The target is an IS66 family transposase from Chloroflexota, possibly a single domain of it.

Target sequence: MKKSQAVVKAELMAVAEAKIEELLKWQTEQARPTFSEIEAIVLRLREELSIKLVETTVEQTAEASPVPGPRCAECGKEMGYKDQHPKTVTSLVGAVKIERGYYYCGACHRGLFPPGRAAGAAG

Starting binder sequence: SRHERYVALGVEYISNGRVEEFMKLLKGEVRLKEAADILFDAFTSLLLEYFRTGDESVLKAATAALKAAVEIMMERLARLARKALGEEDDDDDQ

This is the structural model for those sequences.
């Protein structure tokens, strides 16, 4: 589940390219954007990229979805991945949402969320 | 101002396909936060020029400026993460 730097860069560039395409469509509807309008769009794009980057970094360092799965404390068997659940954590850019894996031991009928660790995910 | 001079220089370098040379210059002369600010303003200027002229080569330059800005953002966050782990000296990289 851990993303490489190349994957993170590609995701950020996809956000940037989508925003540029939206801007090009918006330009088709207006003759010429003013400098202030372009500046506002660029500031908004910068904010979106910053939030995405922080969220990705927090998810990568939180061990929210370990592979292999955690060991069951009762029987020692590797627990099976079941689904993803969001958790909101506080970061340098404010509250961001990360995804955590939920794991289940079929033998012991116990589930857990592995602990988060990045960005102070103490919950 | 110094910021404005770098933005103008960035527009010139990037418009001539020399974005990597400009990146090396920025990293040697300003902090990563300032470099990101400069590159986003260069992107803004190039995008405005594209909307004024319709020149596709200017859009290509704007795209290059944006890609460079993203790379700086990633580098800055990587430094902050390493600093949090105690692996690098402090830089004022906010």
């Amino acid at each position: 589940m851990k993303k490489s730097q190349a994957v993170v860069k590609a995701e950020l560039m996809a956000v940037a390219e989508a925003k540029i395409e939206e801007l090009l469509k918006w330009q088709t509807e207006q003759a010429r954007p003013t400098f202030s309008e372009i500046e506002a769009i660029v500031l908004r794009l910068r904010e979106e990229l910053s939030i995405k980057l922080v969220e990705t970094t927090v998810e990568q360092t939180a061990e929210a979805s370990p592979v292999p799965g955690p060991r069951c404390a009762e029987c020692g068997k590797e627990m099976g991945y079941k689904d993803q659940h969001p958790k909101t954590v506080t970061s340098l850019v404010g509250a961001v949402k990360i995804e955590r894996g939920y794991y289940y031991c079929g033998a012991c009928h116990r589930g857990l969320f592995p602990p988060g660790r990045a960005a102070g995910a103490a919950g | 101002s110094r910021h404005e001079r770098y933005v103008a220089l960035g527009v010139e370098y990037i418009s001539n396909g020399r974005v990597e040379e400009f990146m090396k210059l920025l990293k040697g002369e300003v902090r990563l936060k300032e470099a990101a600010d400069i590159l986003f303003d260069a992107f803004t200027s190039l995008l405005l020029e594209y909307f004024r002229t319709g020149d596709e080569s200017v859009l290509k330059a704007a795209t290059a400026a944006l890609k460079a800005a993203v790379e700086i953002m990633m580098e800055r966050l990587a430094r902050l993460a390493r600093k949090a782990l105690g692996e690098e000296d402090d830089d004022d990289d906010q």

All structures and binding effects described here are computed predictions, and none has been measured.

## Candidate 1

After E12A and T44V, the binder likely binds far more loosely than the starting design, which remains the incumbent, or best design so far. The binder's Thr44 rests against the target's Phe35, while its Glu12 has no steady partner. The candidate has no reliable docked position, and these contacts do not explain so large a loss.

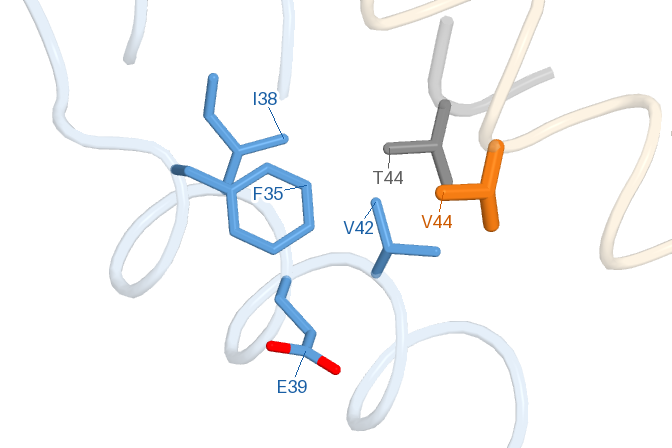
T44V beside the target's Phe35, Ile38 and Val42, with the old side chain gray, the new one orange and target residues blue. These views use one predicted model apiece and draw its polar contacts as dashes; the text follows the consensus of the predictions, so the two can differ.

## Candidate 2

All told, the F40Y and F43Y variant is predicted to bind far more weakly. In the incumbent's third helix, Phe40 lies against the target's Arg46 and Leu49, and Phe43 against its Ile20 and Val42. No dependable complex emerges, perhaps because burying a hydroxyl on this mostly nonpolar surface is costly.

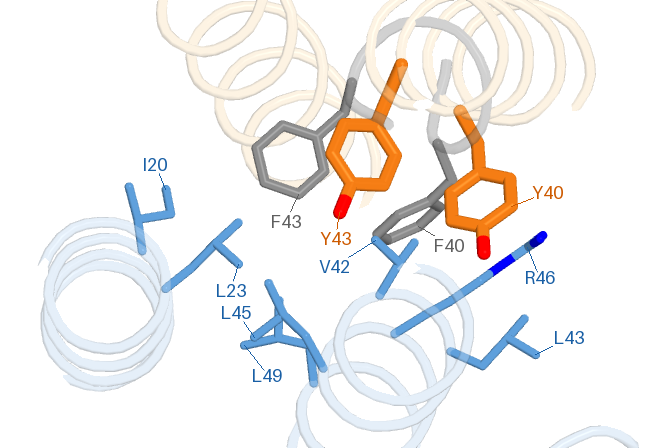
F40Y and F43Y near the target's Ile20, Val42, Arg46 and Leu49.

## Candidate 3

In the model, F40A with A78N appears to compromise binding severely. Alanine removes the binder's ring from the target's Arg46 and Leu49, and the docking becomes uncertain. Since the binder's Ala78 has no regular partner, the missing ring is the likelier cause, although asparagine may also weaken the fourth helix.

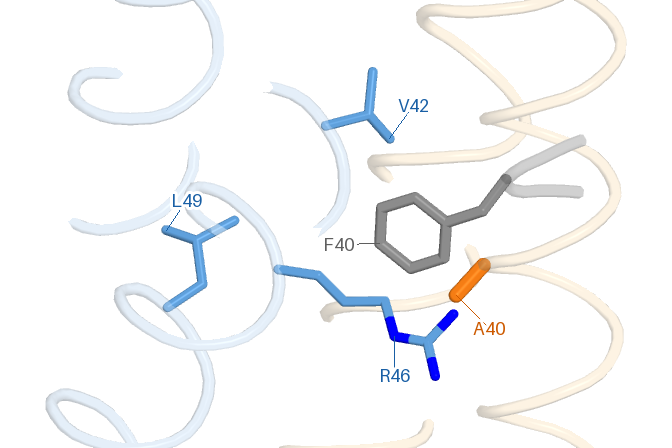
F40A with the target's Val42, Arg46 and Leu49.

## Candidate 4

Under L47Y and R76Y, predicted binding is far better, and this candidate becomes the incumbent. Where the binder's Leu47 meets only the target's Leu23, Tyr47 also reaches Leu24, Ile38 and Val42 and hydrogen-bonds to Gln27. Tyrosine suits such a site, offering a ring to the nonpolar side chains and a hydroxyl to the amide.

The binder's Tyr76 meets the target's Leu92, whereas Arg76 has no steady contact. The binder also shifts: its Lys33 reaches the same leucine, and its Asp41 replaces Asp37 in a salt bridge to the target's Arg46. The gain cannot be assigned to either substitution alone.

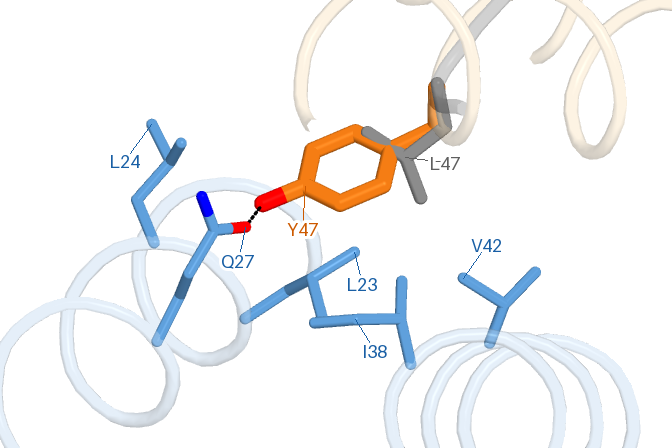
L47Y among the target's Leu23, Leu24, Gln27, Ile38 and Val42, with the old binder laid onto the new pose.

## Candidate 5

If the binder takes on L66Q and D89L, its engagement with the target will likely be greatly impaired. Its Leu66, in the fourth helix, sits among the target's Ala16, Ile20, Leu45 and Leu49, while its loop residue Asp89 only grazes Arg117. The candidate finds no convincing placement, plausibly because glutamine brings a polar amide into a hydrophobic pocket.

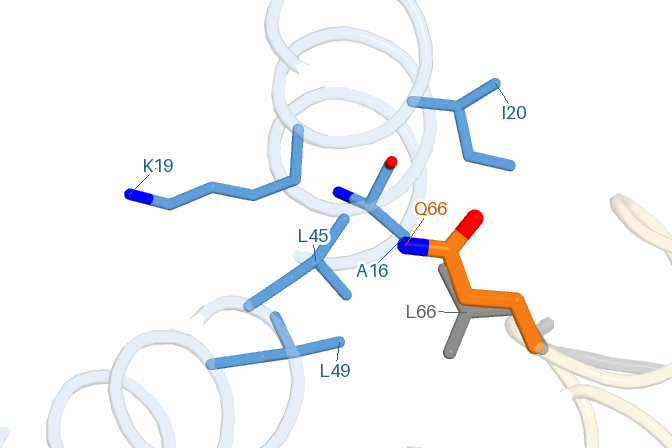
L66Q near the target's Ala16, Ile20, Leu45 and Leu49, with the variant laid onto the earlier pose.

## Candidate 6

With E71P and L85D, predicted affinity falls sharply. The binder's Glu71 forms a salt bridge with the target's Lys9; proline only brushes Lys9 and Met13 and cannot donate a helical backbone hydrogen bond. The binder's Asp85 trades leucine's contacts with the target's Thr61 and Arg100 for a salt bridge to that arginine, which evidently does not make up the loss.

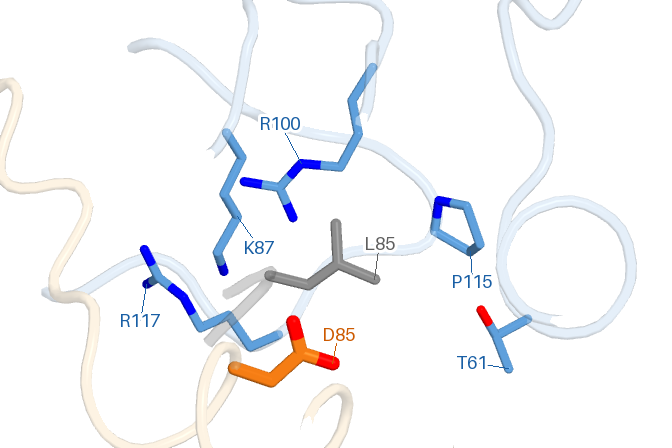
L85D near the target's Thr61 and Arg100.

## Candidate 7

After L80M and L85I, the binder likely binds about as before, and the incumbent stays. Its Leu80 skims the target's Thr90 and Ser91, and its Leu85 leans on Thr61 and Arg100. Neither replacement keeps a steady contact, suggesting that this end of the fourth helix contributes little.

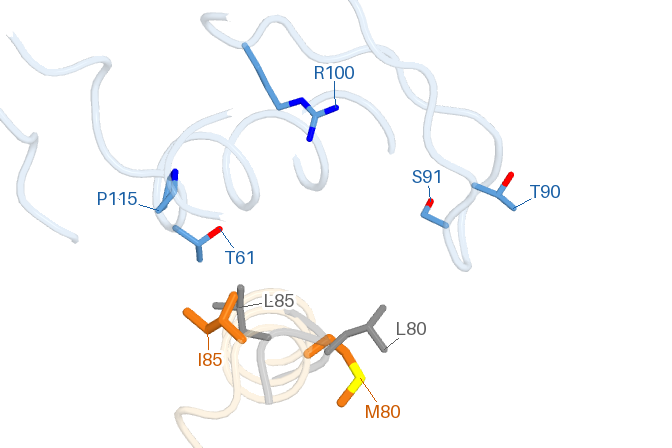
L80M and L85I near the target's Thr61, Thr90, Ser91 and Arg100.

## Candidate 8

All told, the Y76R and D91E variant is expected to bind far more weakly. The binder's Arg76 still meets the target's Leu92, but its Lys33 no longer does, and its Thr44 loses a hydrogen bond to the target's Arg46. Binder residue 91 has no lasting contact in either form. This points to a role for the Tyr76 ring, without isolating it.

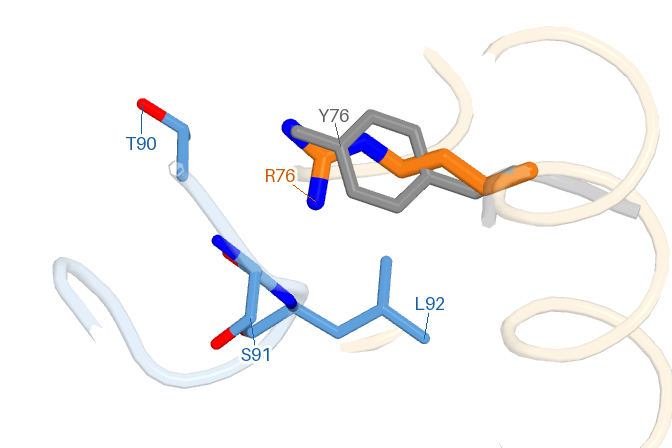
Y76R beside the target's Thr90, Ser91 and Leu92.

## Candidate 9

In the model, T44F with A69F appears to boost binding, and both substitutions pass into the new incumbent. The binder's Thr44 touches the target's Val42 and hydrogen-bonds to Arg46; Phe44 gives up that bond but spans Phe35, Glu39 and Val42. The binder's Phe69 reaches the target's Arg46 and Leu49, where alanine has no steady contact.

Together the rings probably bury more nonpolar surface along this target helix. The salt bridge to Arg46 also returns from the binder's Asp41 to Asp37.

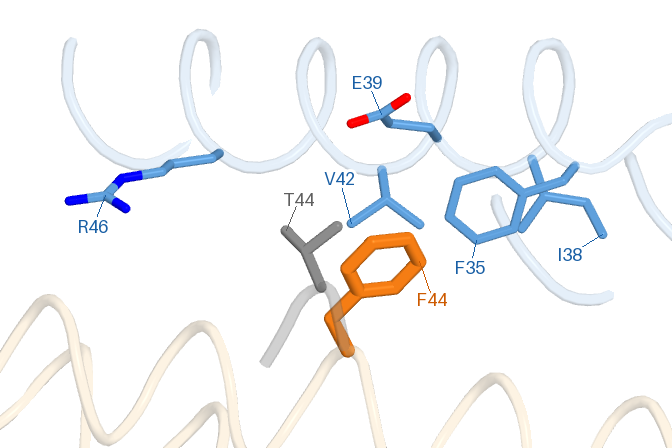
T44F with the target's Phe35, Glu39, Val42 and Arg46.

## Candidate 10

Under F44Y and E71K, computed binding is worse. Of the target residues that the binder's Phe44 touches, Tyr44 keeps only Val42, and the binder's Leu48 also loses Phe35. The binder's Lys71 turns to the target's Met13, giving up the salt bridge to Lys9, whose charge it now shares. Either substitution could account for the decline.

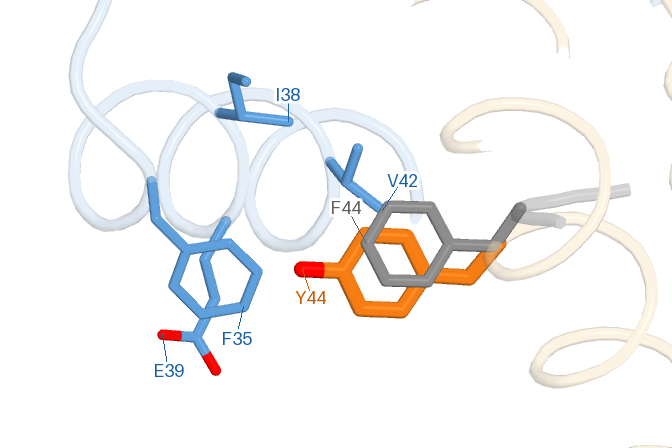
F44Y beside the target's Phe35, Glu39 and Val42.

## Candidate 11

If the binder takes on D37E and V70E, its engagement will likely be badly impaired. In the incumbent, Asp37 pairs with the target's Arg46, and Val70 nestles against its Met13 and Leu49. The candidate cannot be placed reliably. D37E preserves charge, so the stronger suspect is V70E, which would put a carboxylate against hydrophobic side chains.

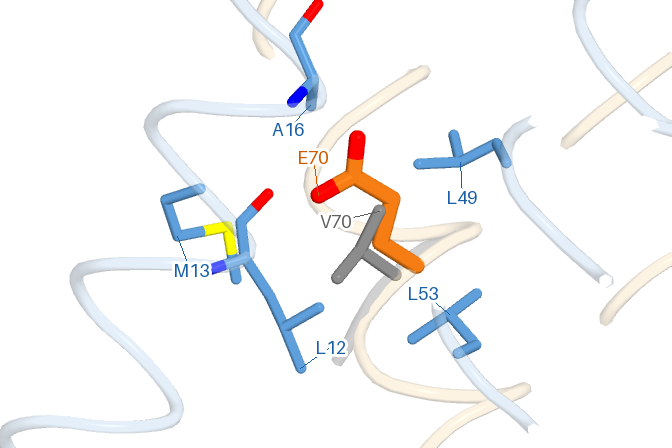
V70E near the target's Met13 and Leu49, with the variant laid onto the earlier pose.

## Candidate 12

With D37G and L85Y, predicted affinity stays about where it was, and the incumbent is kept. Glycine forfeits the salt bridge to the target's Arg46. The binder's Tyr85 extends beyond the target's Thr61 to Arg100, Phe113, Pro114 and Pro115, and hydrogen-bonds to the Pro114 backbone. Gain and loss may cancel, or both may matter little.

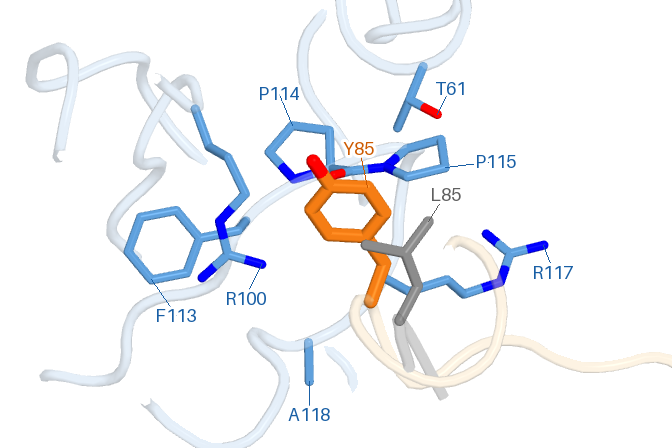
L85Y among the target's Thr61, Arg100, Phe113, Pro114 and Pro115.

## Candidate 13

After F43P and E88R, the binder likely binds far more loosely. Its Phe43 lies against the target's Ile20 and Leu45, while its Glu88 only fleetingly meets Lys87 and Arg100. No trustworthy complex results. Proline removes the ring and probably distorts the third helix, though arginine near two basic target residues may add to the penalty.

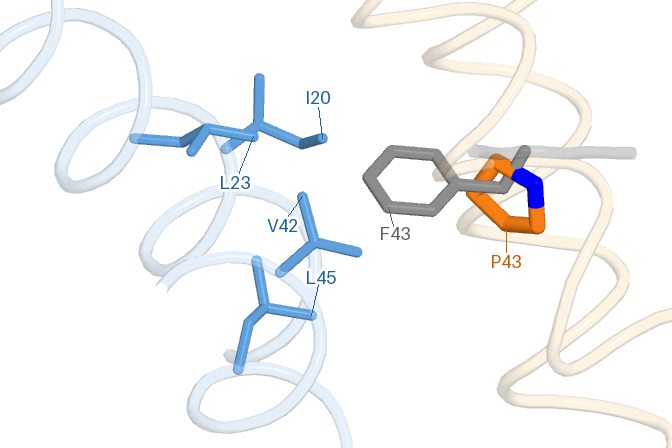
F43P near the target's Ile20 and Leu45, with the variant laid onto the earlier pose.

## Candidate 14

All told, the L85T and E87Q variant is predicted to bind much like the incumbent, which stands. The binder's Thr85 keeps just a trace of leucine's contact with the target's Thr61, and its Gln87 loses glutamate's faint contact with Arg117. Both positions appear peripheral.

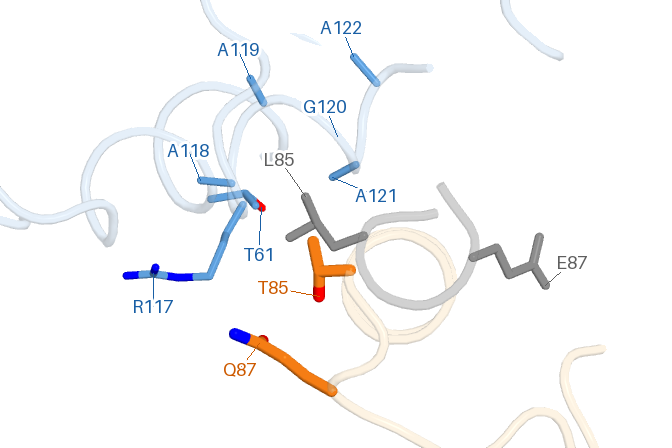
L85T and E87Q near the target's Thr61 and Arg117.

## Candidate 15

In the model, Y47W with L77F appears to compromise binding. The binder's Trp47 retains the hydrogen bond to the target's Gln27 but leaves Ile38 and Val42 for Ile20 and Leu24. Its Phe77 adds the target's Val93 to leucine's partners, Leu53, Val54 and Thr57. Meanwhile the binder's Phe43 loses the target's Leu45, and its Phe69 loses Leu49, suggesting that the added bulk disturbs the central fit.

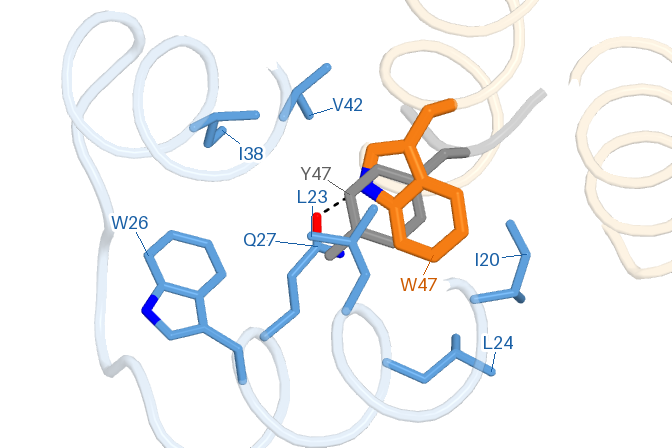
Y47W among the target's Ile20, Leu23, Leu24, Gln27, Ile38 and Val42.

## Candidate 16

Under L66V and E87R, predicted binding is essentially unaffected, so the incumbent remains. The binder's Val66 keeps the target's Ile20 but falls short of Ala16, Leu45 and Leu49, and its Arg87 loses the slight contact with Arg117. Read alongside L66Q, this suggests that nonpolar character matters more than size at position 66.

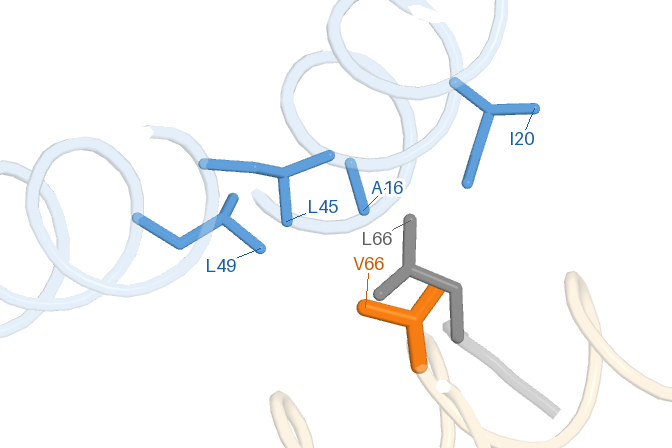
L66V with the target's Ala16, Ile20, Leu45 and Leu49.

## Candidate 17

If the binder takes on Y47I and L85P, its engagement will likely be preserved, and the incumbent holds. The binder's Ile47 touches only the target's Leu23, without the Gln27 hydrogen bond, and its Pro85 leaves Thr61. The binder shifts, with its Phe51 gaining the target's Leu23 and losing Pro33. The rearrangement may compensate, but the Tyr47 hydrogen bond does not seem indispensable here.

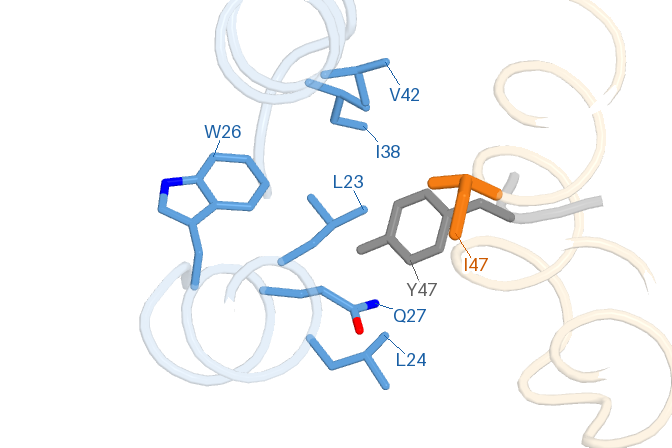
Y47I near the target's Leu23, Gln27, Ile38 and Val42.

## What the predictions favor

The best design is candidate 9, which carries T44F, L47Y, A69F and R76Y and is predicted to bind far better than the starting design.

Final binder sequence: SRHERYVALGVEYISNGRVEEFMKLLKGEVRLKEAADILFDAFFSLYLEYFRTGDESVLKAATAALKAFVEIMMEYLARLARKALGEEDDDDDQ

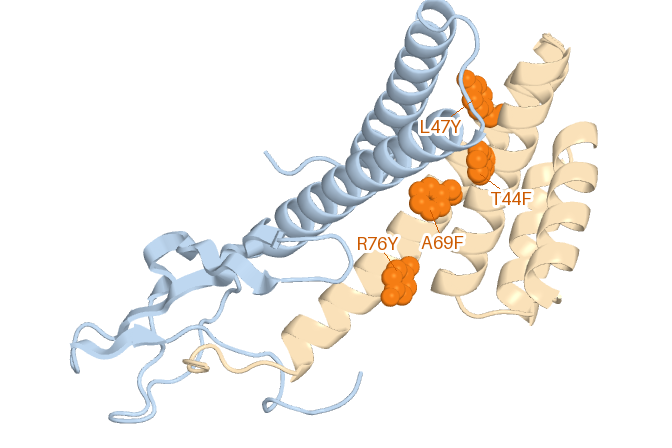
The final complex, with the target pale blue, the binder pale orange and side chains that differ from the start as orange spheres.

The predictions favor a broad hydrophobic face built from the binder's third and fourth helices. On the third, Phe40, Phe43, Phe44 and Tyr47 cover the target's surface around Ile20, Leu23, Phe35, Ile38, Val42 and Leu45. Position 47 also accepts isoleucine. On the fourth, nonpolar residues at 66 and 70, with a ring at 69, surround the target's Leu49, while Leu77 meets its Leu53, Val54 and Thr57. Tyrosine seems preferable to arginine at 76, although its contact with the target's Leu92 is not evident in the final complex.

Among the charged contacts, the binder's Glu71, opposite the target's Lys9, looks worth keeping, whereas Asp37 can be lost alongside L85Y. Positions 80, 85 and 87 tolerate variety.

Because the substitutions come in pairs, individual blame is inferred. The predictions discourage polar or charged groups at 66 and 70, added hydroxyls at 40, 43 and 44, loss of the ring at 40, proline at 43 or 71, and extra bulk at 47 and 77 together.